# Nanobody variants against a bacterial HMA domain

The surface this nanobody covers on its target, a bacterial HMA domain-containing protein, is mostly β-strand, with neighbouring loops and a mix of hydrophobic, polar and charged side chains. All structures and binding effects here are computed predictions, not measurements.

Target: MATLLLRFDELEPADVPRVEALLLEMPGVFGAVASAAEDCAEVDFEDDEVDIDRLIERVQDAGFQAHISG

Starting nanobody: QVQLQESGGGLVQAGGSLRLSCAASGRTDSLYAMGWFRQAPGKEREFVAAVGLVLGRTYYADSVKGRFTISRDNAKNTVFLQMNSLKPEDTAVYYCAGISNVVMTRDPSQWDYWGKGTQVTVSS

Predicted complex (target, then binder):
Amino acid sequence: MATLLLRFDELEPADVPRVEALLLEMPGVFGAVASAAEDCAEVDFEDDEVDIDRLIERVQDAGFQAHISG
Amino acid sequence: QVQLQESGGGLVQAGGSLRLSCAASGRTDSLYAMGWFRQAPGKEREFVAAVGLVLGRTYYADSVKGRFTISRDNAKNTVFLQMNSLKPEDTAVYYCAGISNVVMTRDPSQWDYWGKGTQVTVSS
């Protein structure tokens, strides 16, 4: 089990449920909690089952400006 | 860069409680999570609990769920571990740890900063 911190440039409160649903659809993801107040999401996934670059790409294709910091 | 200092360890009877504290200092703005690991003699260091420092979500090893509670005071960069219903098998050195990677795992080798540890001994 691992958790990724994903940042957004500007996450609207109305988009939080859609971002969470999108993340939960991805293979290996079993949890997603997004916050517009913090412009981020925490994504819970099975170790070695998630391609982080693919995850970011999918989120960006849906119209969210997502990135990782660090 | 980041220094971690534990306190609160000691000797307690089975069924008792202890509260551990961990104060972080230095470049604490680089941390994404803080947590606790423990190591009993002759065993590998194992994950106990963690809290994410952005959203405050908490994570627990199955062996401590319902008995231990992790919490934080962001204003003081301090993390606490409330340990209730202690058992002799909880006897270990407890280590505070911090991670600056955006991916938090339960593997101790992936955590960047470590305290010196505090002994918890639970007698029957």
């Amino acid at each position: 089990m691992a958790t990724l911190l994903l940042r957004f440039d500007e996450l609207e409160p109305a988009d939080v449920p859609r971002v969470e649903a999108l993340l939960l659809e991805m293979p290996g993801v079993f949890g997603a909690v997004a916050s517009a107040a913090e412009d981020c999401a925490e994504v819970d996934f099975e170790d070695d089952e998630v391609d982080i670059d693919r995850l970011i790409e999918r989120v960006q294709d849906a119209g969210f400006q997502a990135h990782i910091s660090g | 860069q980041v220094q971690l200092q534990e306190s609160g360890g000691g000797l307690v009877q089975a069924g008792g409680s202890l509260r551990l504290s961990c104060a972080a200092s230095g470049r604490t703005d680089s941390l994404y999570a803080m947590g606790w690991f423990r190591q009993a003699p002759g065993k590998e260091r194992e994950f106990v609990a963690a809290v994410g420092l952005v959203l405050g979500r908490t994570y627990y090893a199955d062996s401590v769920k319902g008995r231990f509670t992790i919490s934080r005071d962001n204003a003081k960069n301090t993390v606490f571990l409330q340990m209730n219903s202690l058992k002799p098998e909880d006897t270990a050195v407890y280590y505070c740890a911090g991670i600056s990677n955006v991916v938090m795992t339960r593997d101790p080798s992936q955590w960047d900063y470590w305290g010196k540890g505090t002994q918890v001994t639970v007698s029957s």

Numbering runs sequentially along each chain, not by an antibody scheme. Every change is to the binder and is made on the template, the best design so far.

## 1. Y32E + L55Y + V103T

Binder Y32 (CDR1) rests on target L5 and hydrogen-bonds to S69. Binder L55 (CDR2) lies against target E38, C40 and E42, while binder V103 (CDR3) only grazes the surface. Is this variant predicted to be good or bad for binding?

Very bad. No reliable pose emerges, so the cause is unclear.

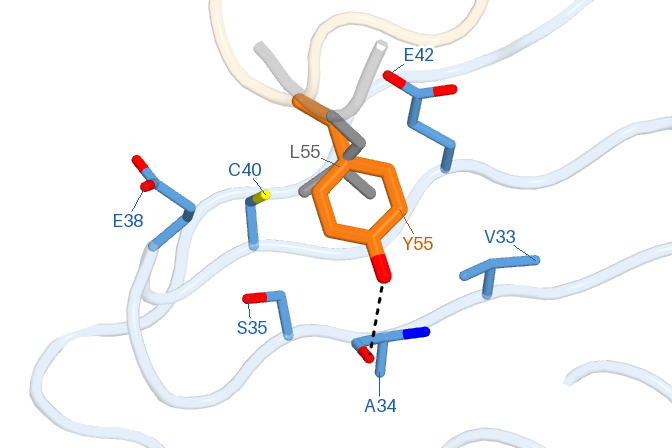
L55Y near target E38, C40 and E42, with the old side chain gray, the new one orange and target residues blue. Here and below, any dashes link polar atoms that lie close in one sampled model; the text goes by what most predictions agree on, which may be fewer bonds.

## 2. Y32N + L55E + V102I

Besides Y32 and L55, this changes binder V102 (CDR3), which touches target L4 and I68 and pairs backbones with L5. Would the model show a gain or a loss?

A large loss, with no dependable pose. Glutamate at 55 may be repelled by target E38 and E42.

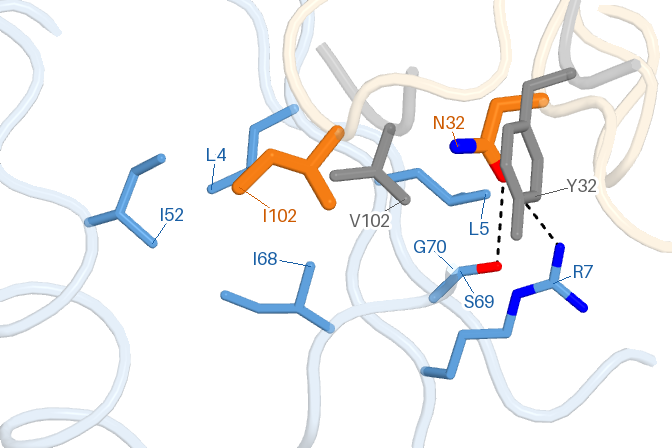
V102I and Y32N near target L4, L5, I68 and S69.

## 3. V102T + M104V + P108G

In CDR3, V102 and M104 pair backbones with target L5 and T3; binder P108 makes no lasting contact. Is this expected to enhance or reduce affinity?

To reduce it sharply. Both backbone bonds survive, but T102 trades target L4 and I68 for S69. Lost packing or a floppier loop with glycine could be responsible.

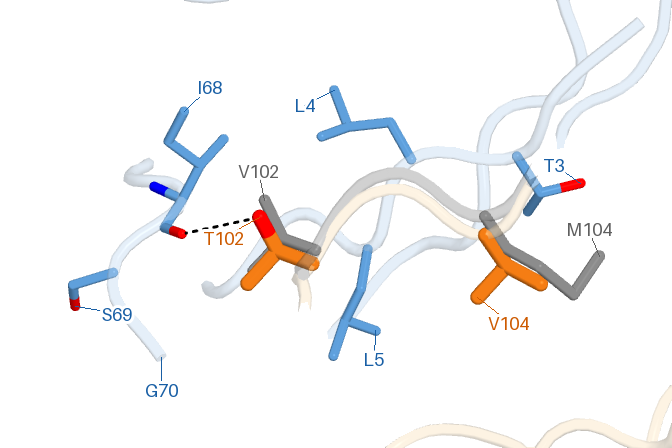
V102T and M104V beside target T3, L4, L5 and S69.

## 4. L55T + R57G + R106P

Binder R57, near L55 in CDR2, touches target V33 and forms salt bridges with E42 and D44. Binder R106 brushes target M1. Good or bad for predicted binding?

Very bad, and the pose is uncertain. Removing the charge that complements two acids is a plausible contributor.

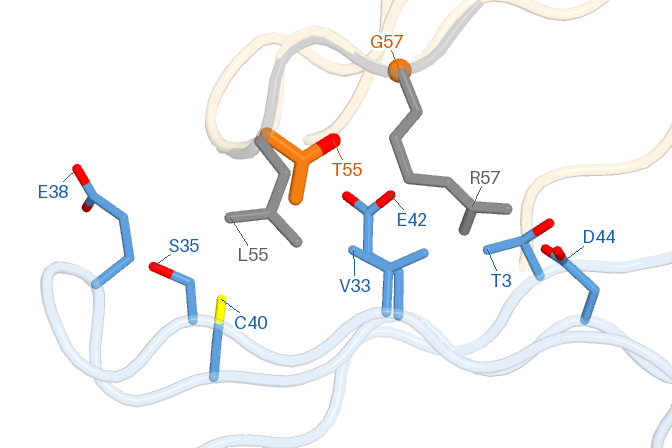
L55T and R57G, laid onto the template's pose, near target V33, E42 and D44.

## 5. V54R + Y59S + M104Y

In CDR2, V54 touches target L5 and E38, and Y59 hydrogen-bonds to E42. Binder M104 holds the backbone of target T3. Would this be a computed gain or loss?

A loss. Binder Y104 adds packing on target T3, but S59 loses its hold and R54 sits near target R7, where like charges probably repel.

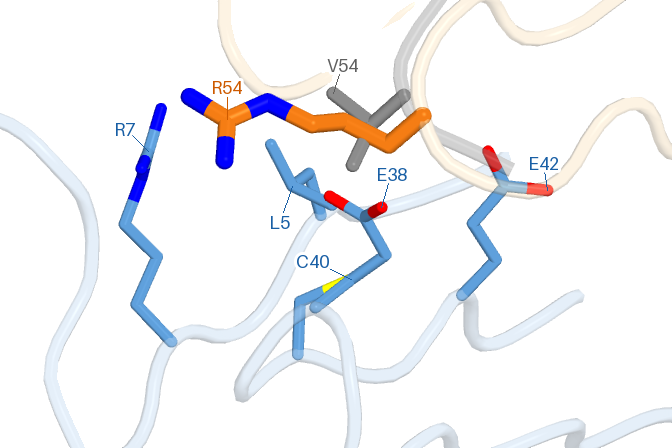
V54R near target L5, R7 and E38.

## 6. L55W + Y59D

Binder L55 and Y59 both meet target E42. Is affinity expected to rise or fall?

To fall steeply, with no trustworthy pose. Tryptophan may be too bulky, and aspartate brings negative charge toward an acidic patch.

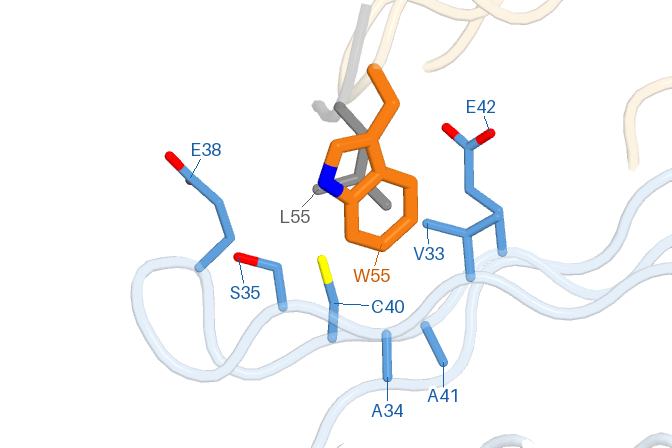
L55W near target E38, C40 and E42.

## 7. L55E + V103G

Binder L55 covers target C40 and two glutamates; binder V103 makes only glancing contact. Is the prediction good or bad?

Very bad, and no pose is convincing. Charge repulsion could contribute, as could glycine loosening CDR3.

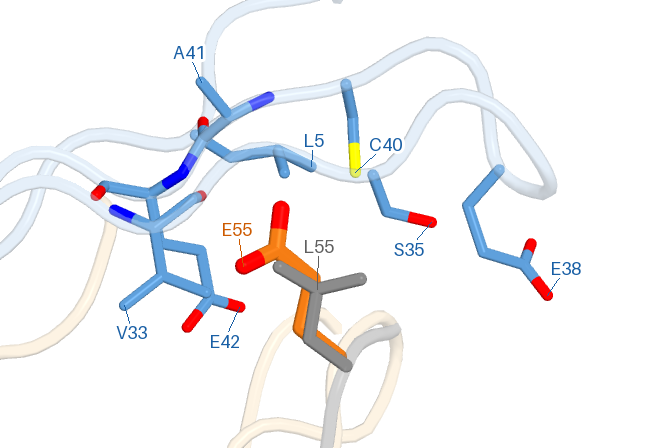
L55E, laid onto the template's pose, near target E38, C40 and E42.

## 8. L55R + Y59R

Two arginines replace the binder's neutral contacts with target E38, C40 and E42. A gain or a loss in modelled binding?

A large loss, without a reliable pose. Opposite charge alone is apparently not enough for this acidic patch.

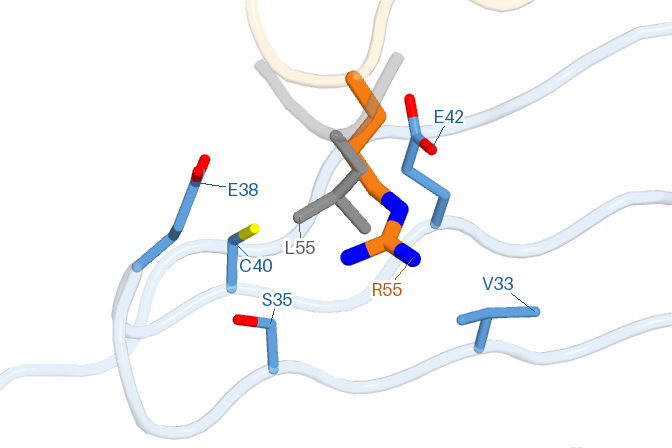
L55R near target E38, C40 and E42.

## 9. Y32S + L55Y + V102Y

These binder positions touch target L5 and S69, the patch around C40, and L4 and I68, respectively. Is the variant expected to enhance or reduce affinity?

To reduce it greatly. The pose shifts: binder Y102 moves onto target A2, F45 and I52, and binder N101 takes over the backbone pairing with target L5. The larger rings may not fit the original arrangement.

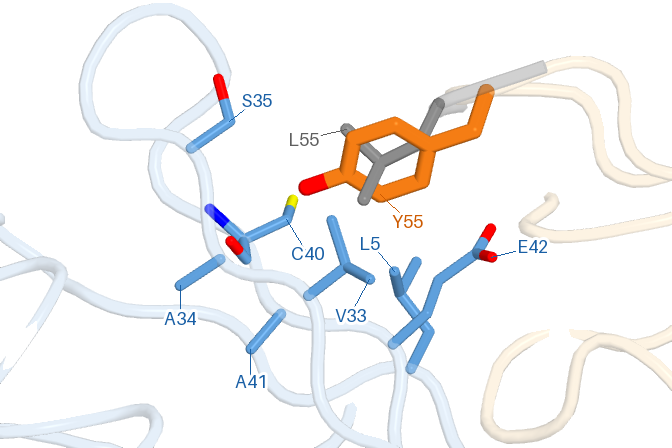
L55Y near target S35, C40 and E42.

## 10. G52L + V54I + V102D

Binder G52 (CDR2) hardly reaches target E42, V54 touches L5 and E38, and V102 lies on L4 and I68. Good or bad for predicted binding?

Good, and this becomes the template. Binder L52 packs against target T3 and E42, while I54 retains valine's contacts. Binder D102 keeps the backbone pairing, hydrogen-bonds to target S69 and forms a salt bridge with R7. Binder Y59 switches from target E42 to T3 and D44. Fuller packing and new polar bonds may both help, but their shares cannot be separated.

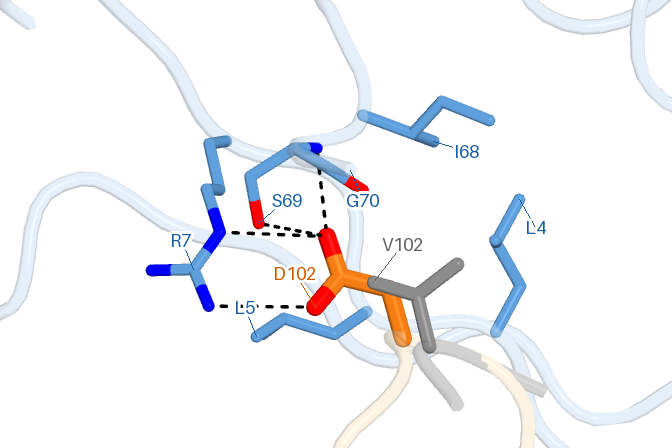
V102D near target L5, R7 and S69.

## 11. L55V + Y59F

Binder L55 now also reaches target S35, and Y59 hydrogen-bonds to target T3 and D44. Would the model show a gain or a loss?

A large loss. Binder V55 misses target S35 and C40, F59 lacks the bonding hydroxyl, and R57 loses its salt bridge to target E42. Both trimmed side chains probably matter.

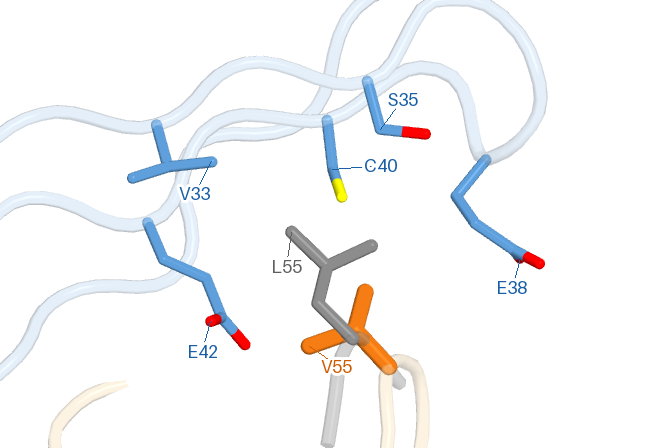
L55V near target S35, E38, C40 and E42.

## 12. Y32F + I99T

In this template, binder Y32 rests on target L5 and hydrogen-bonds to E42. Binder I99 (CDR3) has no lasting contact. Is affinity expected to rise or fall?

To rise, and both changes carry forward. Binder F32 stays on target L5, and R57 gains a bond to the backbone of target E42, although D102 loses its salt bridge. Binder T99 has no steady contact either, and the contacts do not clearly explain the gain.

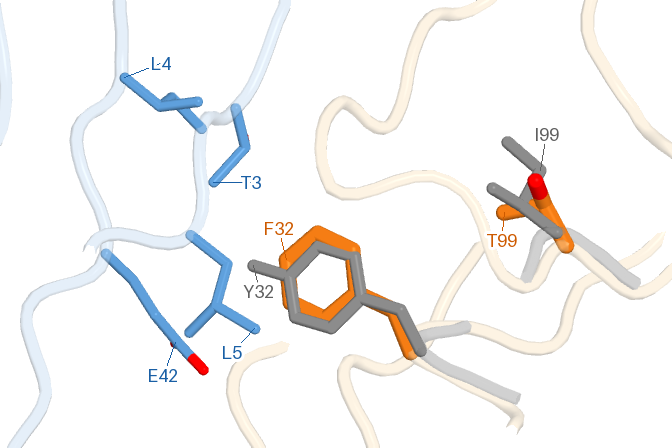
Y32F and I99T with target T3, L4, L5 and E42.

## 13. F32V + L55N

Binder F32 covers target L5, and L55 spans target S35, E38, C40 and E42. Is the prediction good or bad?

Very bad. Binder V32 only skims target L5, and N55 exchanges its packing for a hydrogen bond to target E42. Lost hydrophobic contact seems to outweigh D102's restored salt bridge.

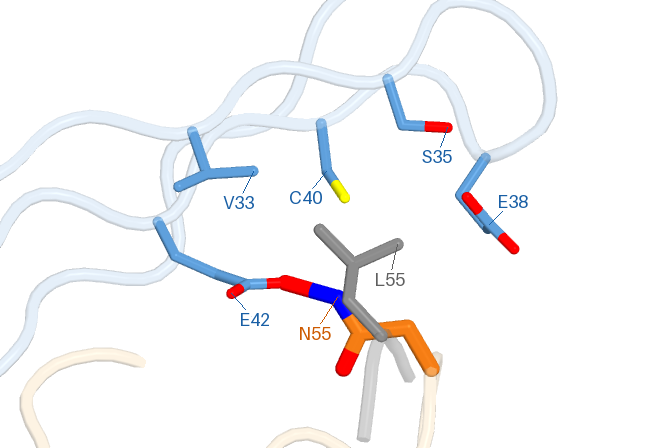
L55N near target S35, C40 and E42.

## 14. F32V + L55A + R57L

This changes the binder's ring on target L5, its leucine over C40 and its arginine facing E42 and D44. A computed gain or loss?

A large loss, with no credible pose. Shrinking two hydrophobic groups while removing the charge probably leaves too little grip.

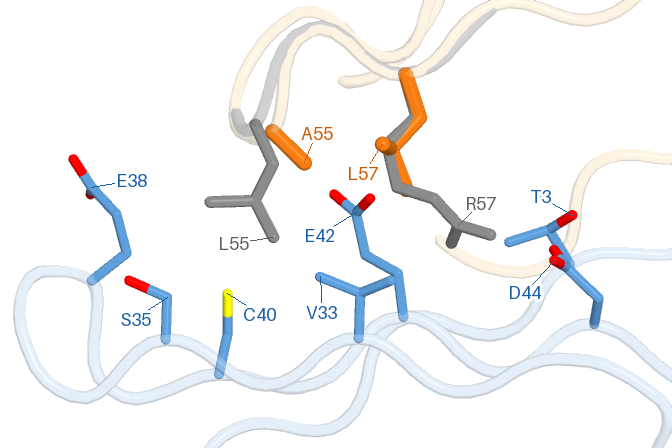
L55A and R57L, laid onto the template's pose, near target C40, E42 and D44.

## 15. L55H + D102N

Binder L55 lies over target C40, while D102 touches target I68 and S69 and bonds to the backbones of L5 and S69. Is this expected to enhance or reduce affinity?

To reduce it. Binder N102 keeps both bonds but loses packing on target S69. Binder H55 bonds to target E42 but leaves S35 and C40. Poorer packing or the missing negative charge could explain it.

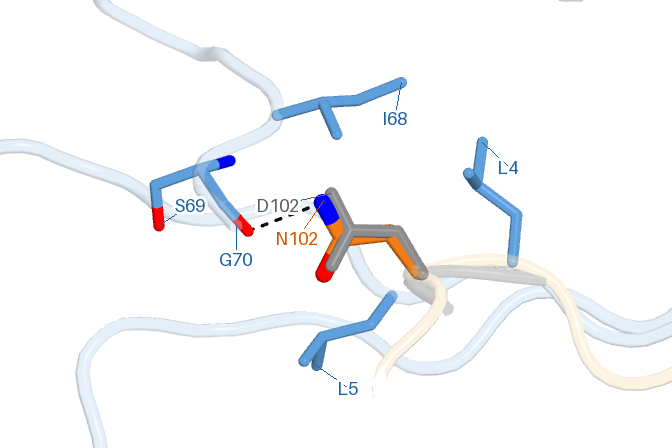
D102N near target L5, I68 and S69.

## 16. L55E + Y59W

Binder L55 covers the patch around target C40, and Y59 bonds to target T3 and D44. Good or bad for modelled binding?

Bad. Binder E55 hydrogen-bonds to target S35 but leaves E38 and C40. Binder W59 packs against target M1, F30 and D44 without tyrosine's hydrogen bonds. The new contacts apparently fail to replace the old.

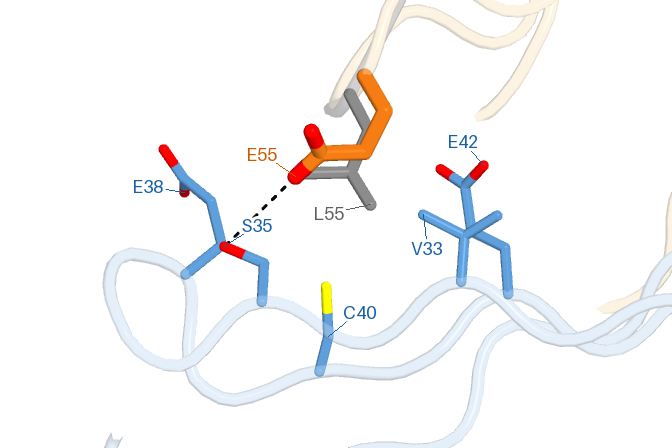
L55E near target S35, C40 and E42.

## 17. F32Y + R57M + M104Q

Binder F32 touches target L5, R57 forms salt bridges with target E42 and D44, and M104 pairs with target T3. Would predicted binding gain or lose?

It loses heavily. Binder M57 packs broadly on target G31 to V33 and E42 to D44, and Q104 adds a bond to target T3. However, both salt bridges and binder Y59's bond to target D44 vanish, which probably costs more.

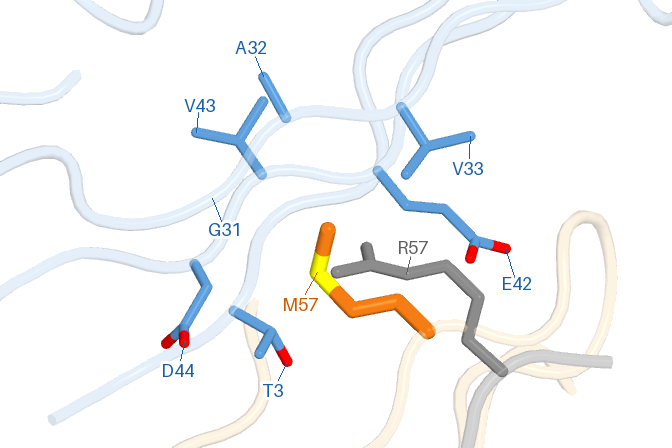
R57M near target V33, E42 and D44.

## What this target wants

The best design is variant 12, carrying Y32F + G52L + V54I + I99T + V102D. It is predicted to bind far better than the start, with a confidently modelled interface.

Final nanobody: QVQLQESGGGLVQAGGSLRLSCAASGRTDSLFAMGWFRQAPGKEREFVAAVLLILGRTYYADSVKGRFTISRDNAKNTVFLQMNSLKPEDTAVYYCAGTSNDVMTRDPSQWDYWGKGTQVTVSS

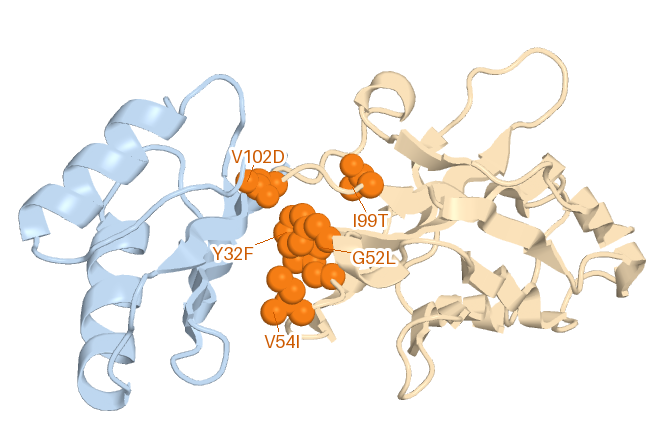
The final complex, with the target pale blue, the binder pale orange and side chains that differ from the start as orange spheres.

Because changes always come in groups, each preference is an inference. In CDR2, the predictions favor hydrophobic L52 against target E42, I54 against target L5 and E38, and L55 over target C40. Every variant replacing that leucine fares worse. They also favor binder R57 facing target E42 and D44, and Y59 bonding to target T3 and D44.

Elsewhere, they favor a phenyl ring at binder 32 on target L5, aspartate at binder 102 beside target S69, and backbone pairing of binder 102 and 104 with target L5 and T3. They disfavor small residues at binder 32, arginine at 54, bulky rings at 102, and losing the charge at 57 or the tyrosine at 59.